# Mutating a minibinder against a bacterial nucleotidyltransferase domain-containing protein

Target sequence: MKIHGATKTELNKILKRVIDAYQPEKIILFGSYAYGKPDSDSDLDLLIIKKTSDRFIDRWINIRQIVSDPKRSIPFDPIVLTPEEIEERLAMGDQFVEEIIKKGEVLYAA

Starting binder, 91 residues: MSKLDEARELFERERRAFRAASPSDRTDLGQRYLVAVAKLVRRFVKRRLGPPISELVIDEIILEAALQIDRGEAPTEDEIIAAALRKLASR

The two are predicted to dock like this:
Amino acid sequence: MKIHGATKTELNKILKRVIDAYQPEKIILFGSYAYGKPDSDSDLDLLIIKKTSDRFIDRWINIRQIVSDPKRSIPFDPIVLTPEEIEERLAMGDQFVEEIIKKGEVLYAA
Amino acid sequence: MSKLDEARELFERERRAFRAASPSDRTDLGQRYLVAVAKLVRRFVKRRLGPPISELVIDEIILEAALQIDRGEAPTEDEIIAAALRKLASR
């Protein structure tokens, strides 16, 4: 993990809120902070794996409400997929999902 | 390449992929496209107003695009920027 200082403090707050309120199966860090060269403008790229029947828009709304904080300044762009959706993407040879699973850093596993 | 140029390239790539997507691909590609929208809006707002940027303001700006993408629509950069300007003017 290439996350330090105030950025790590914001990440840990986001993680605690998401784990406590959403109870996902796994959270994986990908992108710049996991295997790239992050800078002060880099986005926090998270894959949240959650068993749910919700449409993606409801997942997006739920996460934004959970992490709602007027003082949050870290860019936070999660993608929420179910275990079944992960399996489908991998079976189709989706290189985006493959890279995250192979190279991402697991931040939380239930 | 500037951060805005990078965001524009990602936006066009993800928009193209989303527009070509079958219904079974839309949950994943829609979210990837929405992430690209968020990055584009962030760079636009940063250039126009400077830092710091409230992520709550960013969330308010992209909500309209999120609803469009959920319906299977693919808003253009111009449409997204117009929506951003309306939201910024209302604050």

The site included a hydrophobic patch (F56, I57, W60), acidic loop residues (D39, D41, D43, D45, D77) and scattered arginines (R55, R64, R72, R89). The binder faced it mainly with helices 2 and 3. Every structure and binding change described here was predicted by a computational model, not measured.

## R42Y+E55V

With R42Y+E55V, the modelled interface deteriorated sharply from the start. On binder helix 2, tyrosine still touched target P75 but lost arginine's salt bridges to D43 and D77. On helix 3, valine still met target R72. Removing a positive charge beside those aspartates was a plausible cost.

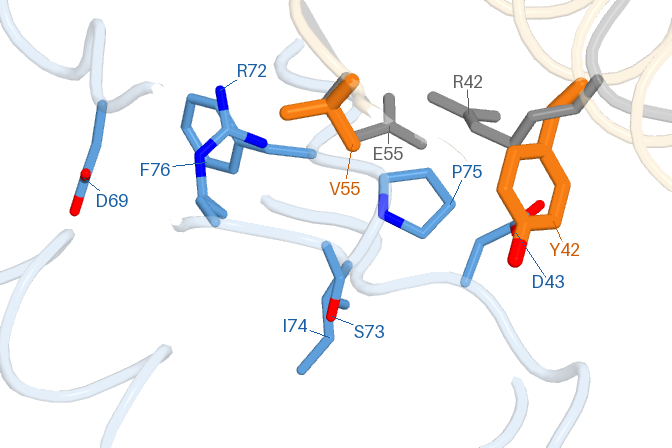
R42Y and E55V near target D43, R72 and P75, with old side chains gray, new ones orange and target residues blue. Throughout, dashed lines are the polar contacts of just the one model drawn; only those that persist from model to model count as bonds in the text.

## Q31I+D70F

The modelled interface deteriorated severely under Q31I+D70F, and no reliable binding arrangement emerged. Binder Q31, in helix 2, had hydrogen-bonded to the target's V80 backbone, while D70, in helix 3, had paired with target R55. Neither new side chain could make such polar interactions.

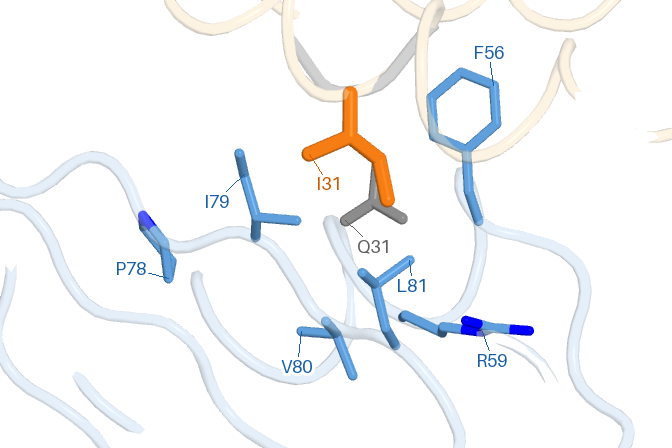
Q31I, overlaid on the earlier design's pose, near target F56, I79 and V80.

## L34W+I53H

L34W+I53H also brought a large deterioration in the modelled interface. In helix 2, tryptophan extended leucine's contact with target W60 to F56 and I57, but binder I69 lost F56, possibly through crowding. Loop position 53 made no lasting contact in either form.

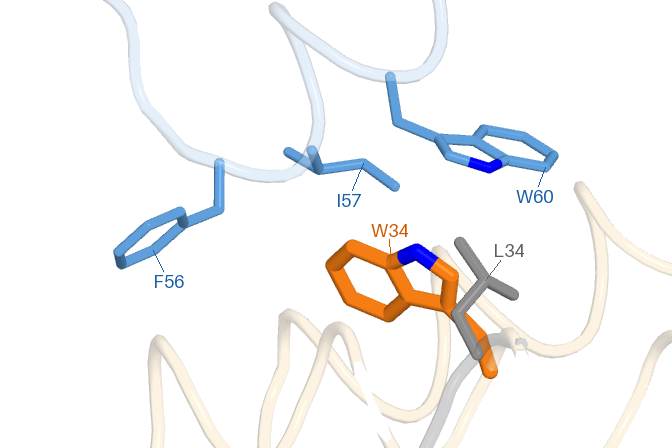
L34W beside target F56, I57 and W60.

## I62V+D70Y

The modelled interface improved with I62V+D70Y, which became the best design so far. In helix 3, valine retained contact with target W60. Tyrosine replaced the salt bridge to target R55 with a hydrogen bond and packed against R55, F56 and I57. A ring with a polar tip may suit this partly charged, partly hydrophobic surface, although neither mutation was tested alone.

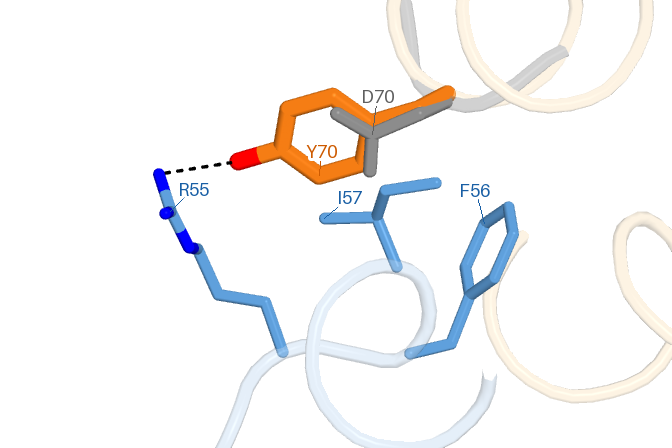
D70Y beside target R55, F56 and I57.

## L56E+Y70E

L56E+Y70E made the modelled interface deteriorate relative to the I62V+D70Y design. Binder position 56, in helix 3, traded packing on target P70 for a hydrogen bond to S68. Binder E70 restored a salt bridge to R55, which perhaps could not make up for the lost ring.

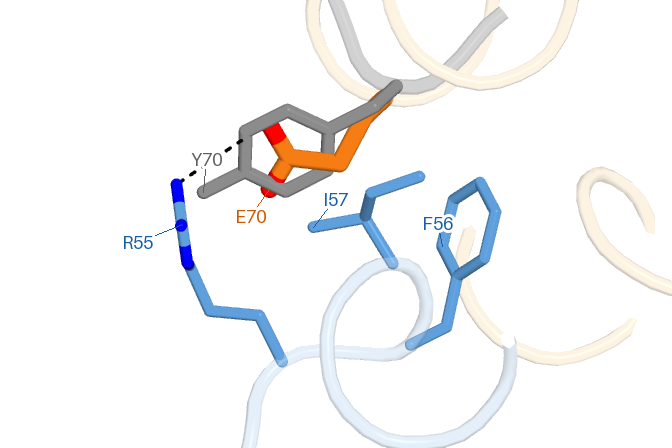
Y70E beside target R55, F56 and I57.

## R26F+A66G

Under R26F+A66G, the modelled interface deteriorated. Binder position 26 only grazed target F56 before and after. Glycine removed the methyl group that had rested on target W60, and its flexibility may also have weakened helix 3.

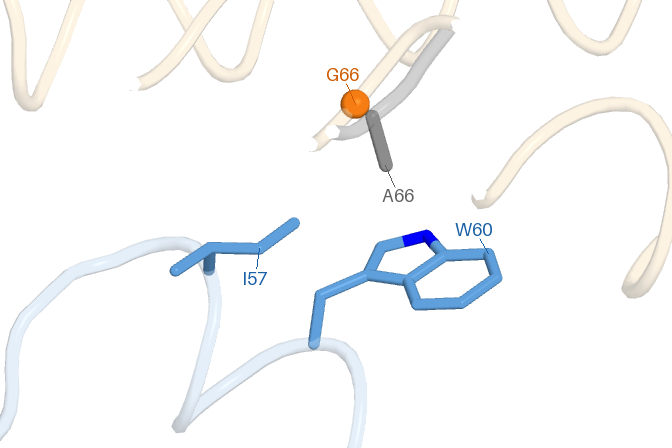
A66G near target I57 and W60.

## R32Y+I69L

A steep deterioration of the modelled interface followed R32Y+I69L. In helix 2, tyrosine kept arginine's packing on target I79 and F96, but the salt bridge to D94 became a hydrogen bond. Binder position 69 lost its faint touch on F56. These modest changes did not clearly explain so large a decline.

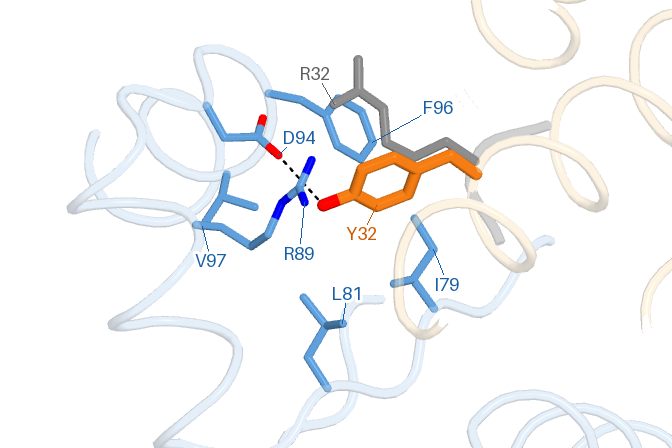
R32Y near target I79, D94 and F96.

## V35P+L56V

V35P+L56V caused the modelled interface to deteriorate greatly, leaving no dependable pose. Binder V35 had rested against target D77, and L56 against P70. Proline lacks a backbone NH for helical hydrogen bonding, so it may have distorted helix 2.

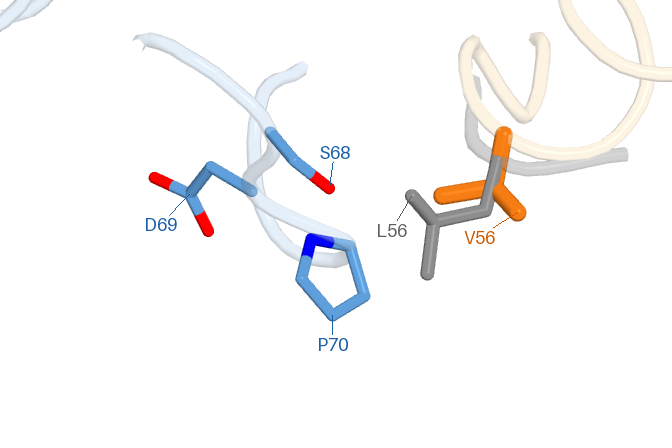
L56V near target S68, D69 and P70.

## R26D+L34F

For R26D+L34F, the modelled interface deteriorated heavily. Binder D26 gained a salt bridge to target R55, and F34 still packed on W60. However, binder R42 now lay near the similarly charged target R64, and E55 lost I74 and P75. The larger ring may have shifted the fit.

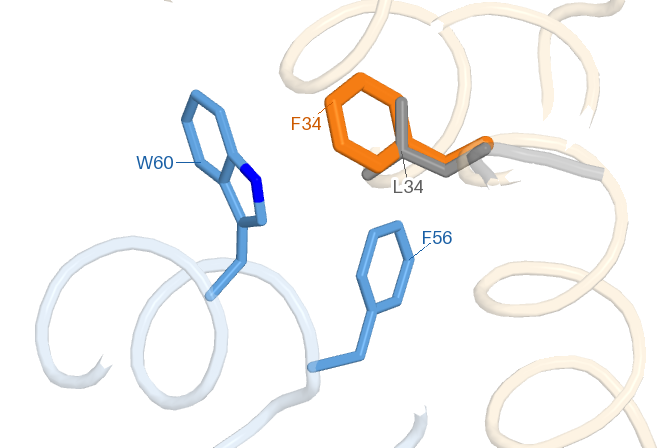
L34F beside target F56 and W60.

## A38G+A66G

With A38G+A66G, the deterioration of the modelled interface was large. Binder position 38 lost its light contact with target D77, and position 66 again lost W60. A glycine in each binding helix probably made both less stable.

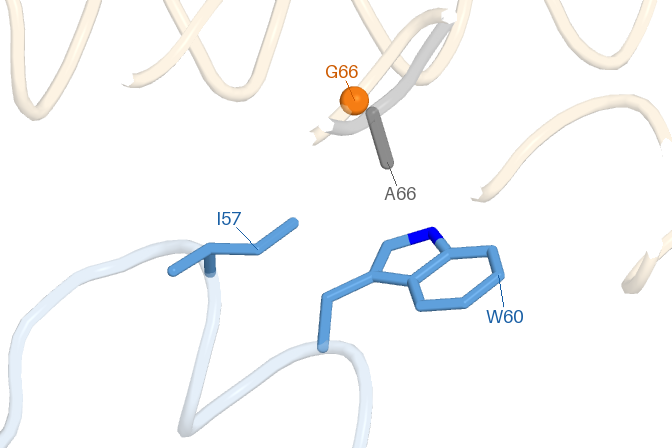
A66G beside target I57 and W60.

## L34Y+R42V

The modelled interface deteriorated drastically with L34Y+R42V, and the binder could not be placed with confidence. Tyrosine added bulk where leucine had met target W60, and valine could not keep arginine's salt bridge to target D77. Either could have been responsible.

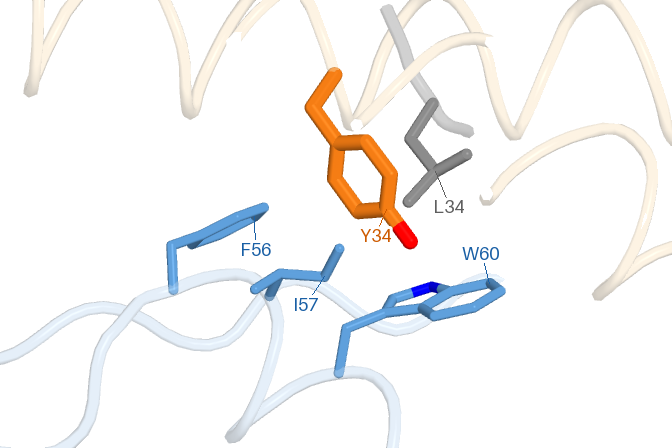
L34Y near target F56, I57 and W60.

## K39R+L63M

K39R+L63M led the modelled interface to deteriorate. In helix 2, arginine preserved lysine's salt bridges to target D43 and D45. In helix 3, methionine kept W60 and also reached target I61. Elsewhere, binder D28 and R43 lost salt bridges to R89 and D41, but the local contacts offered no clear cause.

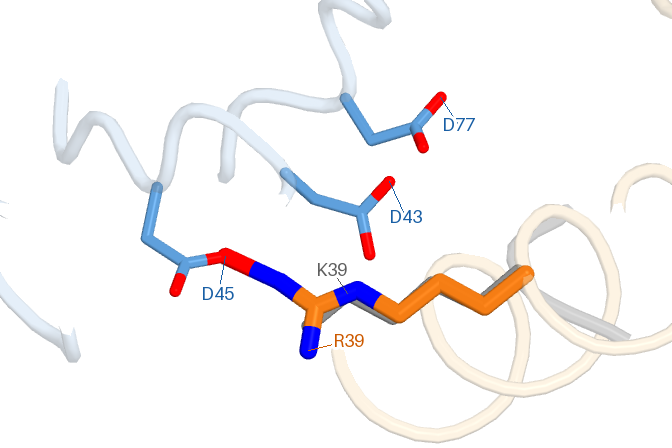
K39R among target D43, D45 and D77.

## R43K+D59Q

The modelled interface deteriorated on introducing R43K+D59Q. In helix 2, lysine kept the hydrogen bond to the target's D41 backbone but lost salt bridges to D41 and D43. In helix 3, glutamine gave up salt bridges to target R64 and R72. These losses probably outweighed relief from repulsion between binder D59 and target D77.

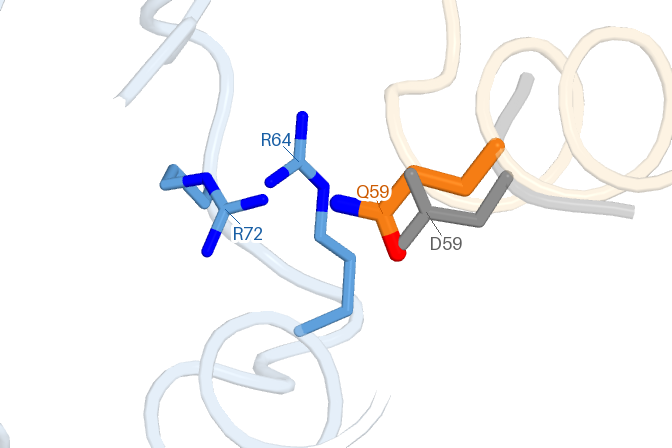
D59Q beside target R64 and R72.

## D28S+K87E

D28S+K87E improved the modelled interface, and this variant became the best design so far. In helix 2, serine still touched target R89, giving up the salt bridge but removing a negative charge near target D94. Relieving that repulsion may have helped. Position 87, in binder helix 4, had no persistent target contact, though an indirect contribution remained possible.

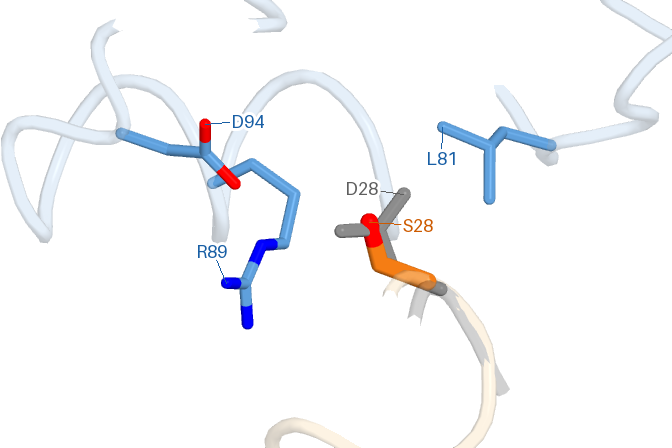
D28S near target L81, R89 and D94.

## L34I+K46E

Against this new baseline, L34I+K46E left the modelled interface essentially unchanged and was not kept. Isoleucine, similar in size to leucine, touched target F56 as well as W60. Binder position 46, in helix 2, went from pairing with target D41 to facing it with a like charge. That bridge may have been dispensable, or the mutations may have offset each other.

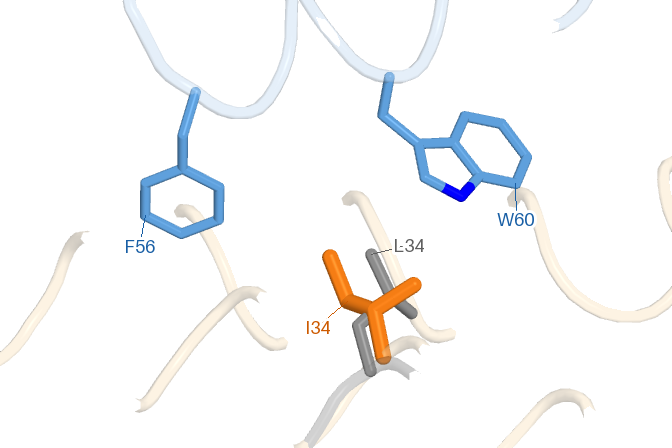
L34I beside target F56 and W60.

## K46R+L56E

The modelled interface held about level with K46R+L56E, so neither mutation was carried forward. Arginine maintained the salt bridge to target D41. Glutamate kept leucine's packing along target S68, D69 and P70, adding hydrogen bonds to S68 and the D69 backbone. This tolerance suggested that Y70E had been the costlier half of L56E+Y70E, although the backgrounds differed.

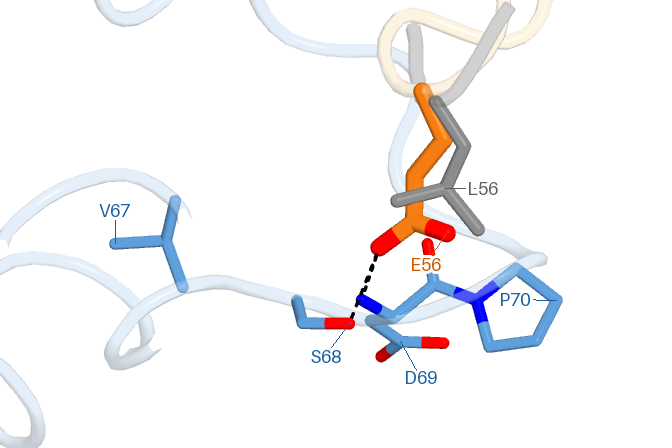
L56E along target S68, D69 and P70.

## K3I+L34E

K3I+L34E produced a major deterioration in the modelled interface. In helix 1, isoleucine lost lysine's salt bridge to target D39. Binder E34 gained a hydrogen bond to target W60 and a salt bridge to R64, but placing a charge against F56 and W60 probably meant costly loss of hydration.

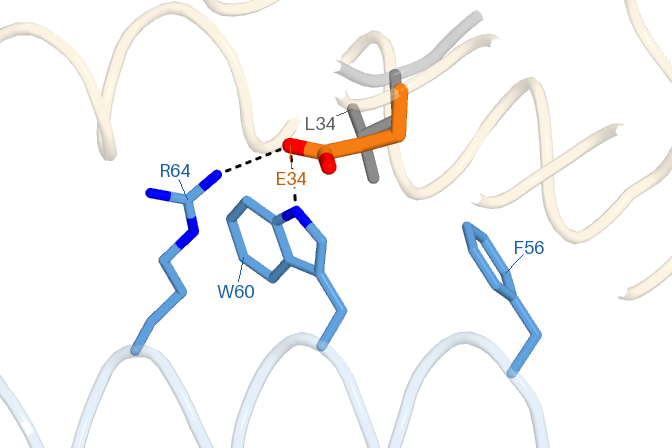
L34E near target F56, W60 and R64.

## I58S+L67V

The modelled interface deteriorated badly with I58S+L67V, both in helix 3. The shorter valine hardly reached target I57, which leucine had packed against. Binder position 58 had no stable target contact, so serine there may instead have loosened the binder's own packing.

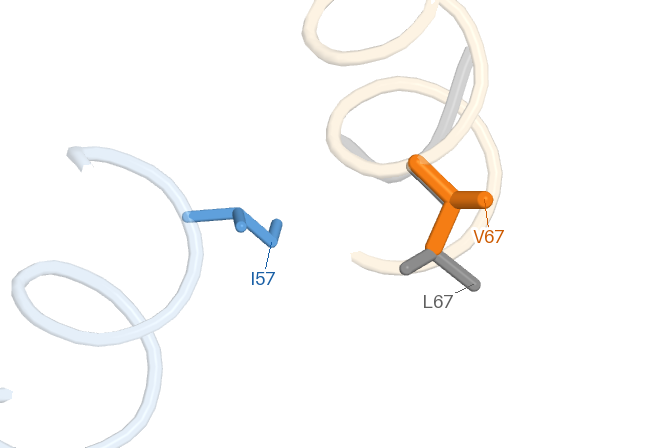
L67V beside target I57.

## D25W+A66R

With D25W+A66R, the modelled interface deteriorated. In helix 2, tryptophan exchanged a salt bridge to target R89 for packing on R89, M92 and D94. Binder R66 spread over target I57, W60 and I61, hydrogen-bonding to the I57 backbone. Binder E55 meanwhile lost R72, suggesting that the added bulk disturbed the fit.

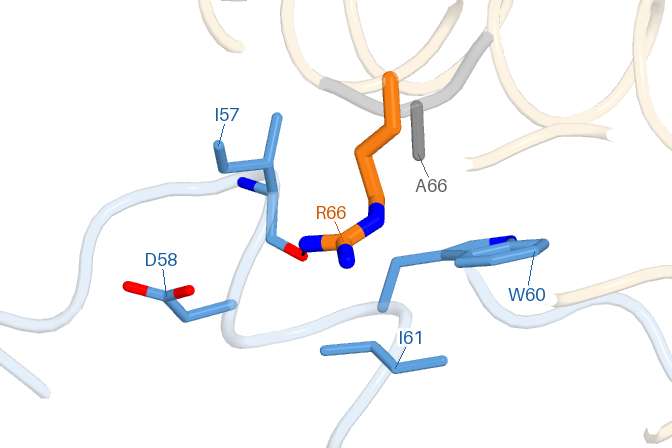
A66R near target I57, W60 and I61.

## The best design overall

The best design carried D28S+I62V+D70Y+K87E. Its modelled interface was confidently predicted and greatly improved over the start.

Final sequence: MSKLDEARELFERERRAFRAASPSDRTSLGQRYLVAVAKLVRRFVKRRLGPPISELVIDEIVLEAALQIYRGEAPTEDEIIAAALRELASR

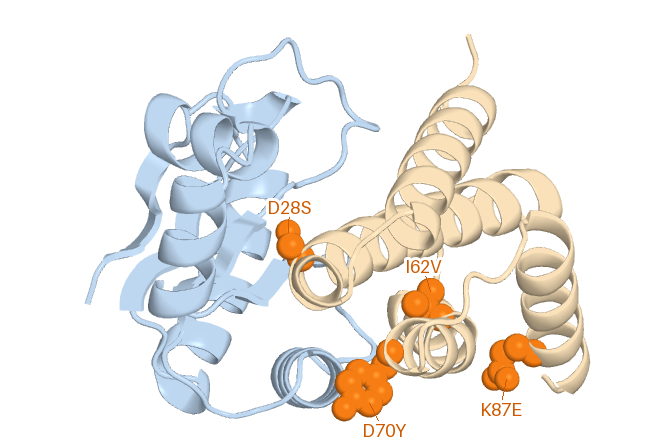
The final complex, with the target pale blue, the binder pale orange and side chains differing from the start as orange spheres.

## What this target wants from a binder

Because mutations came in pairs, these preferences are inferences. At the target's hydrophobic patch, the predictions favored compact aliphatic side chains: leucine or isoleucine at binder position 34, with V62, L63, A66 and L67. Binder Y70 suited the edge beside target R55, and Q31 supplied a hydrogen bond to the target's V80 backbone.

The predictions also favored keeping binder K3, K39, R42 and R43 opposite the acidic loops, E55 and D59 opposite target R72 and R64, D25 near R89, and R32 on F96. Neutral serine suited binder position 28, near both R89 and D94. Binder positions 46 and 56 appeared more tolerant.

Changes to avoid, by these predictions, included aromatic or acidic residues at binder position 34, glycine or proline within the binding helices, and removal of the charge at binder position 42. Extra contacts alone did not reliably improve predicted binding.